Variants of a minibinder against the transcriptional repressor MprA

The target was the transcriptional repressor MprA from Pseudonocardiaceae.

Target sequence: MMTGAVAWLSPREQEIWRSCLHAQQTLHEALDQQLRRDAGIPHAYYHILVALSECDGRRTSMTKLAAEVGSSPSRLSHAVSRLEARGWVARRRDRRNRRVVLASLTDQGFAALAAAAPGHVREVRRMLFDRLSPEQLDALADVTSALDPRPGPS

Starting binder sequence: MIFNFFGKRFGLEDDTDSEAMEKLARFLANADDSTPDDDRIFAAVGLAMLMKEAGTKPTEEQKDKIREAIELLRRNNTDDEAERLEAYLREVEQ

In silico complex, binder last:
């Protein structure tokens, strides 16, 4: 309970908070470095390719894509431009509403995703799943659900 | 994004490396022109990766299937990925 303007973190809460931030940074850096090394792309691009591959027709609006990958519109537009230059994503105006821009995953982009996925999954297992007991994995599922409740399945 | 679309399609989530290697090898042995290119690419890259880590050399049939995946990658203008797989094959031929 607060007796002043600010409820400061206890020493234990500070330790947990710092560990959480450091663990997230370590995991992200490892996954990003693995993709850059082995697939020639940053994690952000991989995430966009995966998101598109899961959409009906391998396409969606730029607005929906930004929400899905948790990106600002400007960061997404820049990343998609780079993916377009590689031939992995294409953009076009929606036939039914020309104010909407659709992004779609090309055959080349899906092939690039297929080539990158095995190595990336192995790094995810090495950095997270192989380090945790079944009990720790259950606890992590509970914690992440409490912090970021997801929409229902799909 | 942590979710791995292809790992789920092949049912590899609970497999040991040896079990995954067997599934991917069997998939490639049965693959033909009607098999989606992406599945053939994923399986070939995955098999090569697991065999390299295990120190297991691919059979001649498995090398042929990996060469087919290299051709699929080049047809899809993913030449950097094709070159990585070609380098693997050169390494195992020595």
């Amino acid at each position: 309970m607060m007796t002043g303007a600010v409820a400061w973190l206890s020493p234990r809460e500070q330790e947990i908070w710092r560990s959480c931030l450091h663990a997230q940074q370590t995991l992200h850096e490892a996954l990003d470095q693995q993709l850059r090394r082995d697939a020639g792309i940053p994690h952000a691009y991989y995430h966009i390719l995966v998101a598109l591959s899961e959409c009906d027709g391998r396409r969606t609006s730029m607005t929906k894509l930004a929400a899905e990958v948790g990106s600002s519109p400007s960061r997404l537009s820049h990343a998609v431009s780079r993916l377009e230059a590689r031939g992995w994503v294409a953009r076009r105006r929606d036939r039914r509403n020309r104010r909407v821009v659709l992004a779609s995953l090309t055959d080349q982009g899906f092939a690039a995703l297929a080539a990158a996925a095995p190595g990336h999954v192995r790094e995810v297992r090495r950095m997270l799943f192989d380090r945790l007991s079944p009990e720790q994995l259950d606890a992590l599922a509970d914690v992440t659900s409490a912090l970021d409740p997801r929409p229902g399945p799909s | 994004m942590i979710f791995n679309f292809f790992g789920k399609r092949f049912g590899l989530e609970d497999d040991t490396d040896s079990e995954a290697m067997e599934k991917l090898a069997r998939f490639l042995a049965n693959a033909d022109d009607s098999t989606p290119d992406d599945d053939r690419i994923f399986a070939a890259v995955g098999l090569a990766m697991l065999m390299k880590e295990a120190g297991t050399k691919p059979t001649e049939e498995q090398k042929d299937k990996i060469r087919e995946a290299i051709e699929l990658l080049r047809r899809n203008n993913t030449d950097d990925e094709a070159e990585r797989l070609e380098a693997y094959l050169r390494e195992v031929e020595q």

All structures and outcomes were predicted computationally, and none was measured by experiment.

The first variant carried glycine in place of the binder's Met1 and arginine in place of Glu81, in helix 5. The starting design had no reliable placement on the target, so neither original residue had assignable contacts. The calculation disfavored the pair. The variant could not be placed reliably either, leaving the result unexplained.

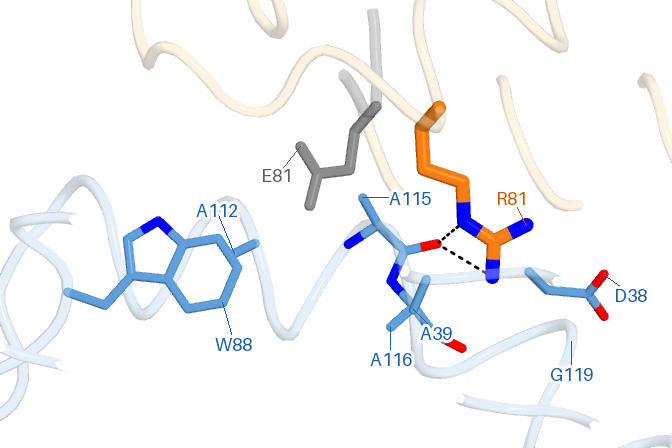
Arginine in place of Glu81, with the old side chain gray, the new one orange, and target residues including Ala39, Trp88 and Ala115 blue. Dashes in these pictures mark polar contacts in a single prediction; the description keeps to bonds found in a majority of the models.

Tyrosine in place of Asn76, in helix 4, was also tested on the starting design. This variant was favored and became the current lead. The binder now took a defined position, with Tyr76 against target Asp107, Gln108 and Ala111. The broad ring may have helped to settle it on that target helix.

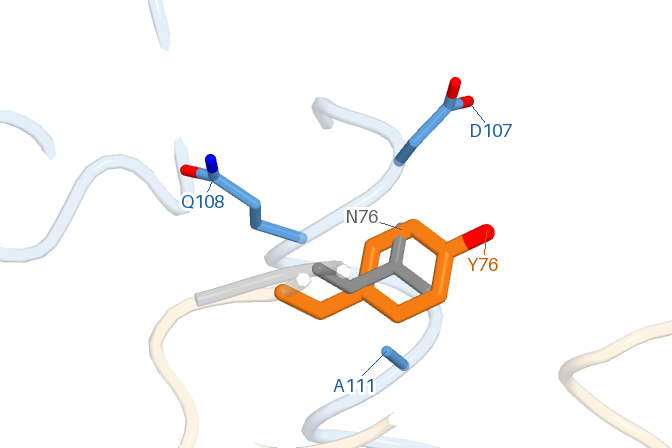
Tyrosine in place of Asn76, with target Asp107, Gln108 and Ala111.

The next variant combined leucine in place of Phe3, in helix 1, with tyrosine in place of Val45, in helix 3. Phe3 had rested on target His120, Val121 and Val124, and Val45 on target Ala115 and Pro118. The combination was disfavored. No dependable arrangement of the complex remained, and this variant alone could not show which mutation was responsible.

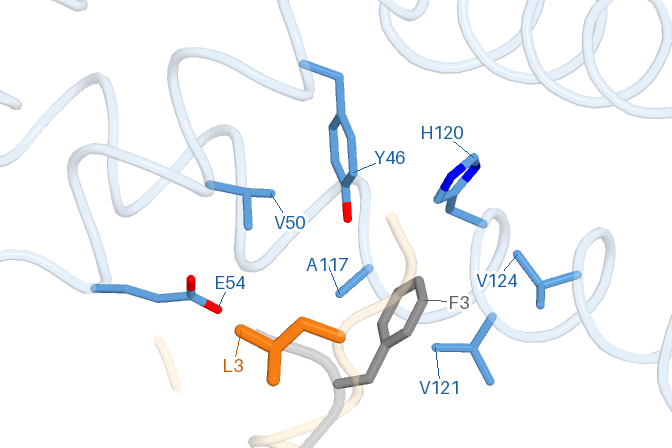
Leucine in place of Phe3, overlaid on the earlier pose, with target residues including His120, Val121 and Val124.

Tyrosine in place of Glu53 altered a helix 3 residue that had formed a salt bridge with target Arg122. The calculation strongly disfavored it. The binder lost its defined position, probably because a bulky, neutral ring could not replace the charge pairing.

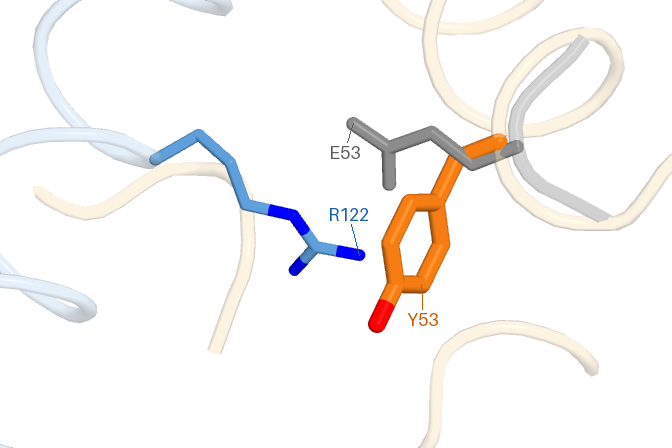
Tyrosine in place of Glu53, overlaid on the earlier pose, with target Arg122.

Leucine in place of Phe3 was then tested alone, again removing the ring from target His120, Val121 and Val124. The calculation was essentially indifferent, and the current lead was retained. Leu3 touched only target Val121, while binder Ile2 gained a backbone hydrogen bond to target Glu54. A smaller hydrophobic side chain apparently sufficed.

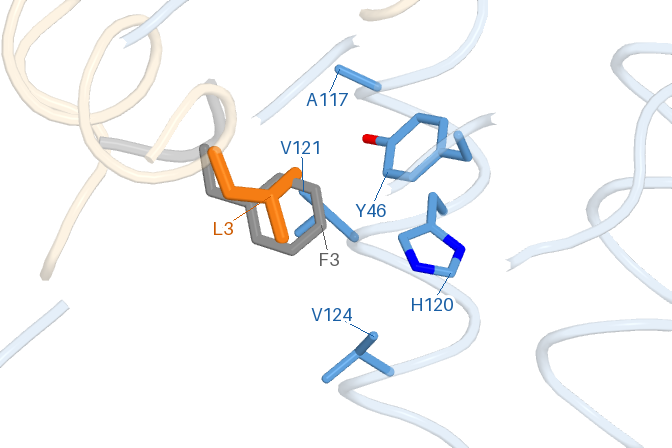
Leucine in place of Phe3, with target Tyr46, Ala117, His120, Val121 and Val124.

Tyrosine in place of Val45, which had packed against target Ala115 and Pro118, was likewise tested alone. It was disfavored, and the binder could no longer be placed with confidence. This mutation could therefore account for the earlier result with Leu3. The space against the target helix was probably too tight for tyrosine.

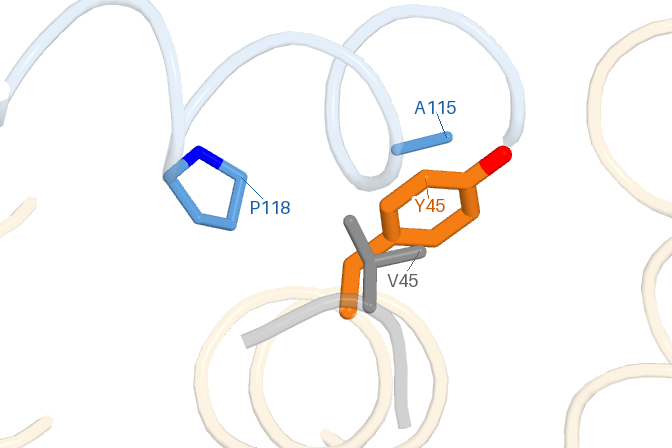
Tyrosine in place of Val45, with target Ala115 and Pro118.

Another variant had proline in place of the binder's Asp38, a helix 3 residue lying against target Phe110. Strongly favored by the calculation, it became the current lead. Pro38 kept that contact, and the binder's N-terminus rearranged. Met1 reached target His47 and moved a backbone hydrogen bond from target Glu54 to His120, while Ile2 left target Phe110 and Leu113 for Val121. Proline plausibly suited the aromatic surface better than a carboxylate did, and may also have stiffened the start of helix 3.

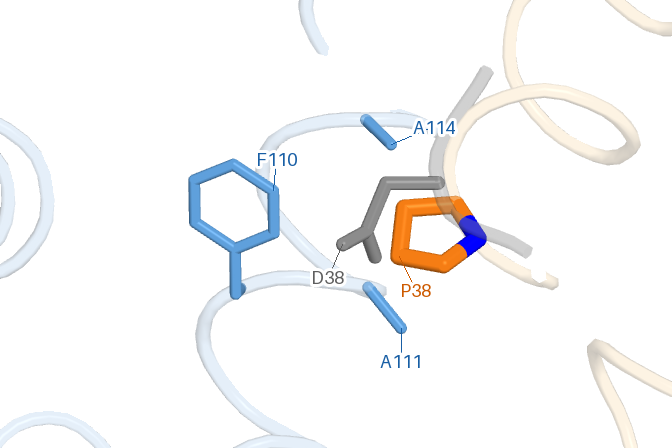
Proline in place of binder Asp38, with target Phe110, Ala111 and Ala114.

Glycine in place of Met1 was next paired with isoleucine in place of Asp80, in helix 5. Met1 had made backbone hydrogen bonds to target His43 and His120 and contacted His47 and Val50. Asp80 had touched target Ala39 and Gly40 and formed a salt bridge with Arg86. The calculation disfavored this variant. Gly1 only grazed target Glu54, Ile80 kept only target Ala39, and binder Ile2 and Phe3 changed partners. Losses at either site could have contributed.

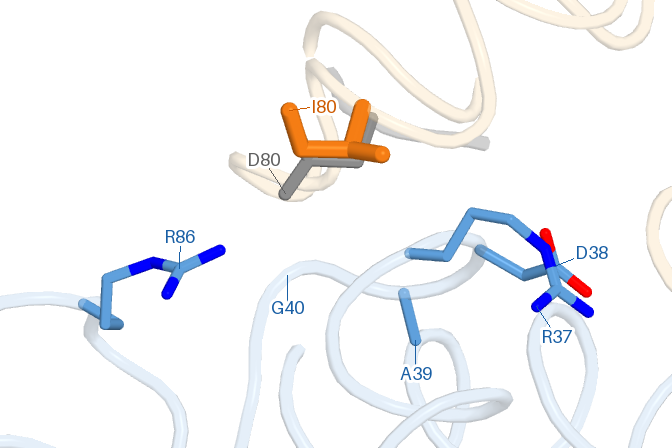
Isoleucine in place of Asp80, with target Arg37, Asp38, Ala39, Gly40 and Arg86.

Glycine in place of Met1 alone removed the side chain that had lain against target His47 and Val50. This too was disfavored. Gly1 made a backbone hydrogen bond to target Glu54, binder Ile2 moved from target Val121 and Val124 to Phe110 and Leu113, and binder Phe3 moved from target Phe110 to His120. Methionine seemed to support this lead's N-terminal arrangement, and its removal was costly even without Ile80.

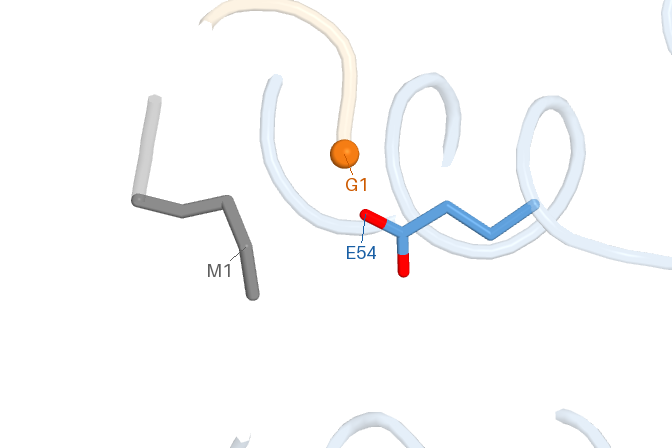
Glycine in place of Met1, with the old binder overlaid on the new pose and target Glu54 drawn.

Threonine in place of Tyr76 removed the ring that had covered target Asp107, Gln108 and Ala111. The variant was heavily disfavored. Thr76 retained target Gln108 and Ala111 and added a backbone hydrogen bond to Trp88, but lost Asp107. Binder Met1 also left target His47, Val50 and His120 for Glu54. Reduced packing may have contributed, although the contacts did not clearly explain so large an effect.

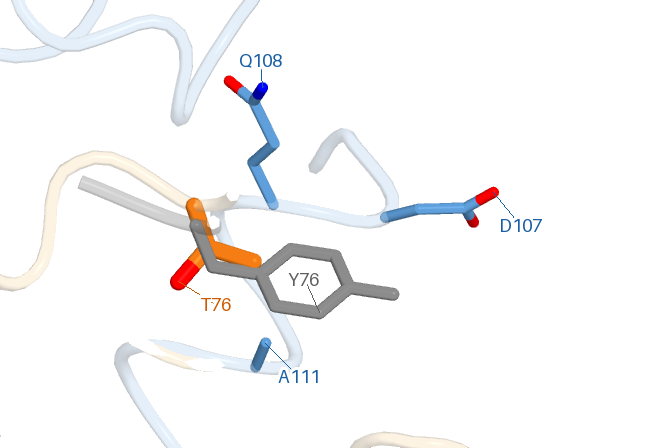
Threonine in place of Tyr76, with target Asp107, Gln108 and Ala111.

Asparagine in place of Tyr76, restoring the starting residue, was combined with isoleucine in place of Asp80. Tyr76 had contacted target Asp107, Gln108 and Ala111, and Asp80 target Ala39, Gly40 and Arg86. The calculation favored the pair, and both were carried into the current lead alongside Pro38. Asn76 made a backbone hydrogen bond to target Trp88 and touched Gln108 and Ala111, while Ile80 lay against target Asp38 and Ala39. Binder Met1 again shifted to target Glu54, and Ile2 regained target Phe110 and Leu113. Because Asn76 had the same partners as the disfavored Thr76, those contacts alone did not explain the gain. Nonpolar packing by Ile80 may have helped, but neither mutation was isolated in this background.

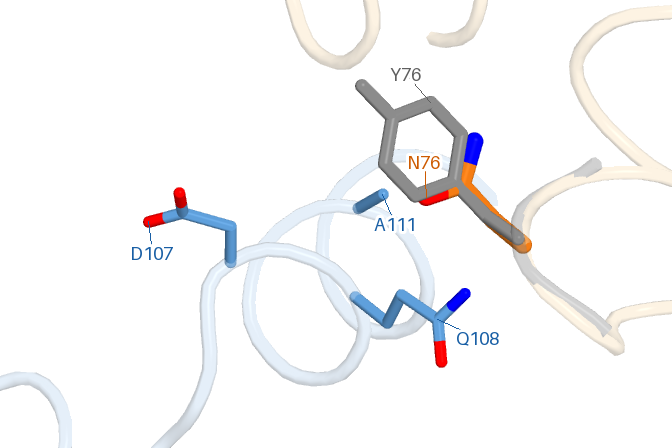
Asparagine in place of Tyr76, with target Asp107, Gln108 and Ala111.

Glycine in place of Met1 was tested on this lead, where Met1 made only a backbone hydrogen bond to target Glu54. The mutation was about neutral and was not kept. Gly1 preserved the bond, suggesting that methionine was dispensable in a pose that left its side chain unused.

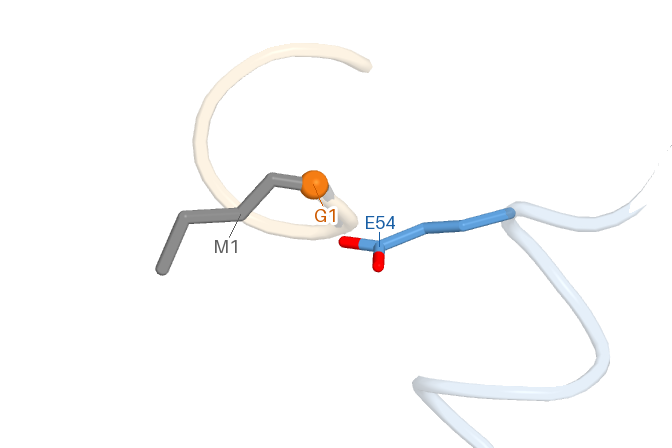
Glycine in place of Met1, with target Glu54.

Helix 3 then received isoleucine in place of Phe42 and glutamate in place of Leu50. Phe42 had covered target Ala117 and Pro118, whereas Leu50 had only brushed target Arg122. The calculation strongly disfavored the variant, which had no reliable placement. Lost aromatic packing or a charge disturbing the binder's fold could have been responsible, but the two were not separated.

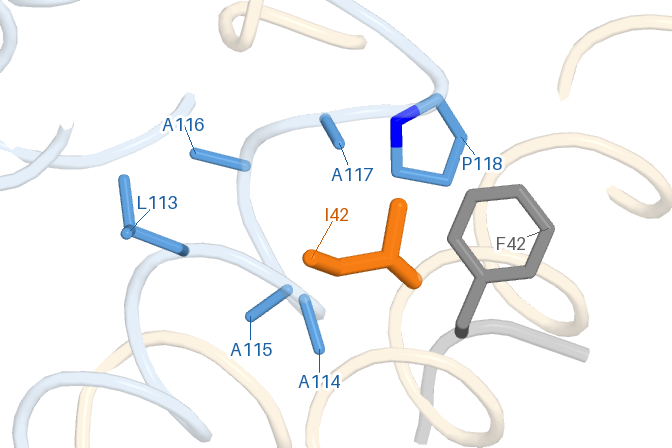
Isoleucine in place of Phe42, overlaid on the earlier pose, with target residues including Ala114, Ala117 and Pro118.

Arginine in place of Pro38 was combined with phenylalanine in place of Leu73, in helix 4. Pro38 had rested on target Phe110 and Ala111, and Leu73 had lightly touched target Ala115. This pair was disfavored by a wide margin. Arg38 still met target Phe110 but lay near the like-charged target Arg58, and Phe73 pressed against target Ala115. Elsewhere, binder Ile2, Phe3 and Asn76 lost contacts with target Phe110, His120 and Trp88, respectively. Charge repulsion and crowding by the larger ring were both plausible causes.

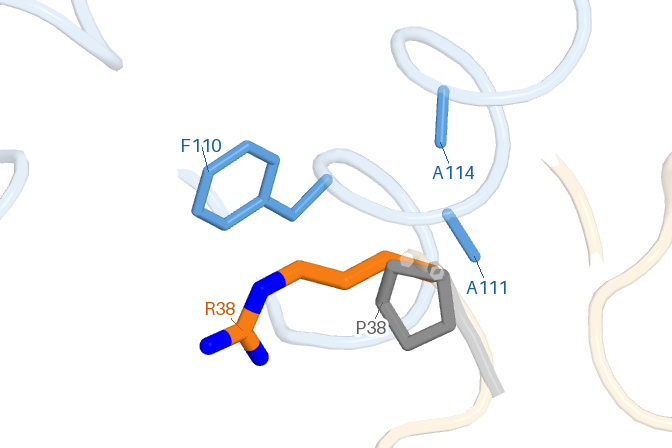
Arginine in place of Pro38, with target Phe110, Ala111 and Ala114.

Lysine in place of Arg75 changed a helix 4 residue that had made a backbone hydrogen bond to target Gln108. The calculation showed no clear preference, so the current lead stood. Lys75 kept the bond, which presumably depended little on the side chain.

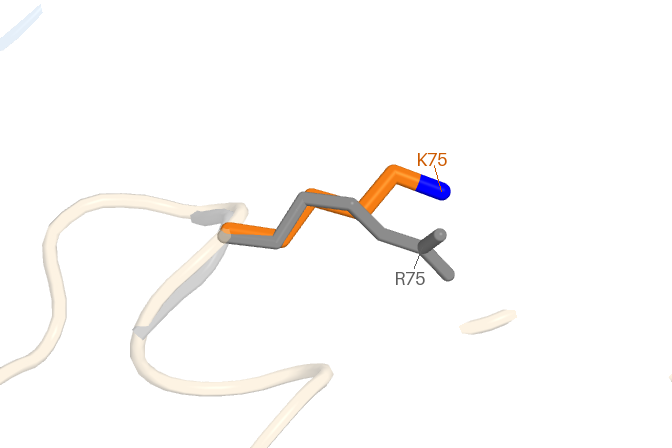
Lysine in place of Arg75, with no target residue near enough to be drawn.

The best design overall carried proline in place of Asp38 and isoleucine in place of Asp80, with position 76 returned to asparagine. The calculation strongly favored it over the start, and its interface was predicted with confidence.

Final binder sequence: MIFNFFGKRFGLEDDTDSEAMEKLARFLANADDSTPDPDRIFAAVGLAMLMKEAGTKPTEEQKDKIREAIELLRRNNTDIEAERLEAYLREVEQ

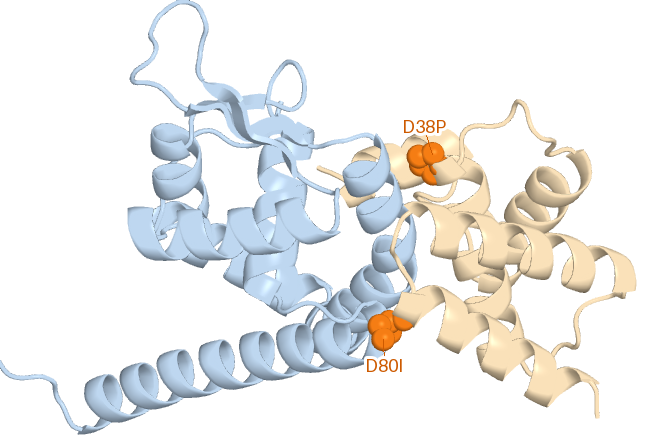
The whole final complex, with the target pale blue, the binder pale orange, and side chains that differ from the start as orange spheres.

Overall, the predictions favored a closely fitted nonpolar face against the target's alanine-rich helical stretch from Phe110 to Val124. On the binder, Ile2, Phe5, Phe6 and Pro38 gathered around target Phe110, while Ile41, Phe42, Val45 and Met49 covered the surface from target Ala114 to Pro118. Proline was preferred to aspartate at binder position 38 and compact valine to tyrosine at 45, whereas position 3 accepted phenylalanine or leucine. Acidic binder residues, Glu53 and the untested Asp17, paired with target Arg122. Binder Asn76 and Ile80 were favored as a pair, placing a polar residue by target Trp88 and Gln108 and a nonpolar one by target Ala39. The predictions argued against tyrosine at binder positions 45 and 53, threonine at 76, and removing the Met1 side chain where it packed against the target. They also disfavored Ile42 combined with Glu50, and Phe73 combined with a positively charged Arg38 near target Arg58.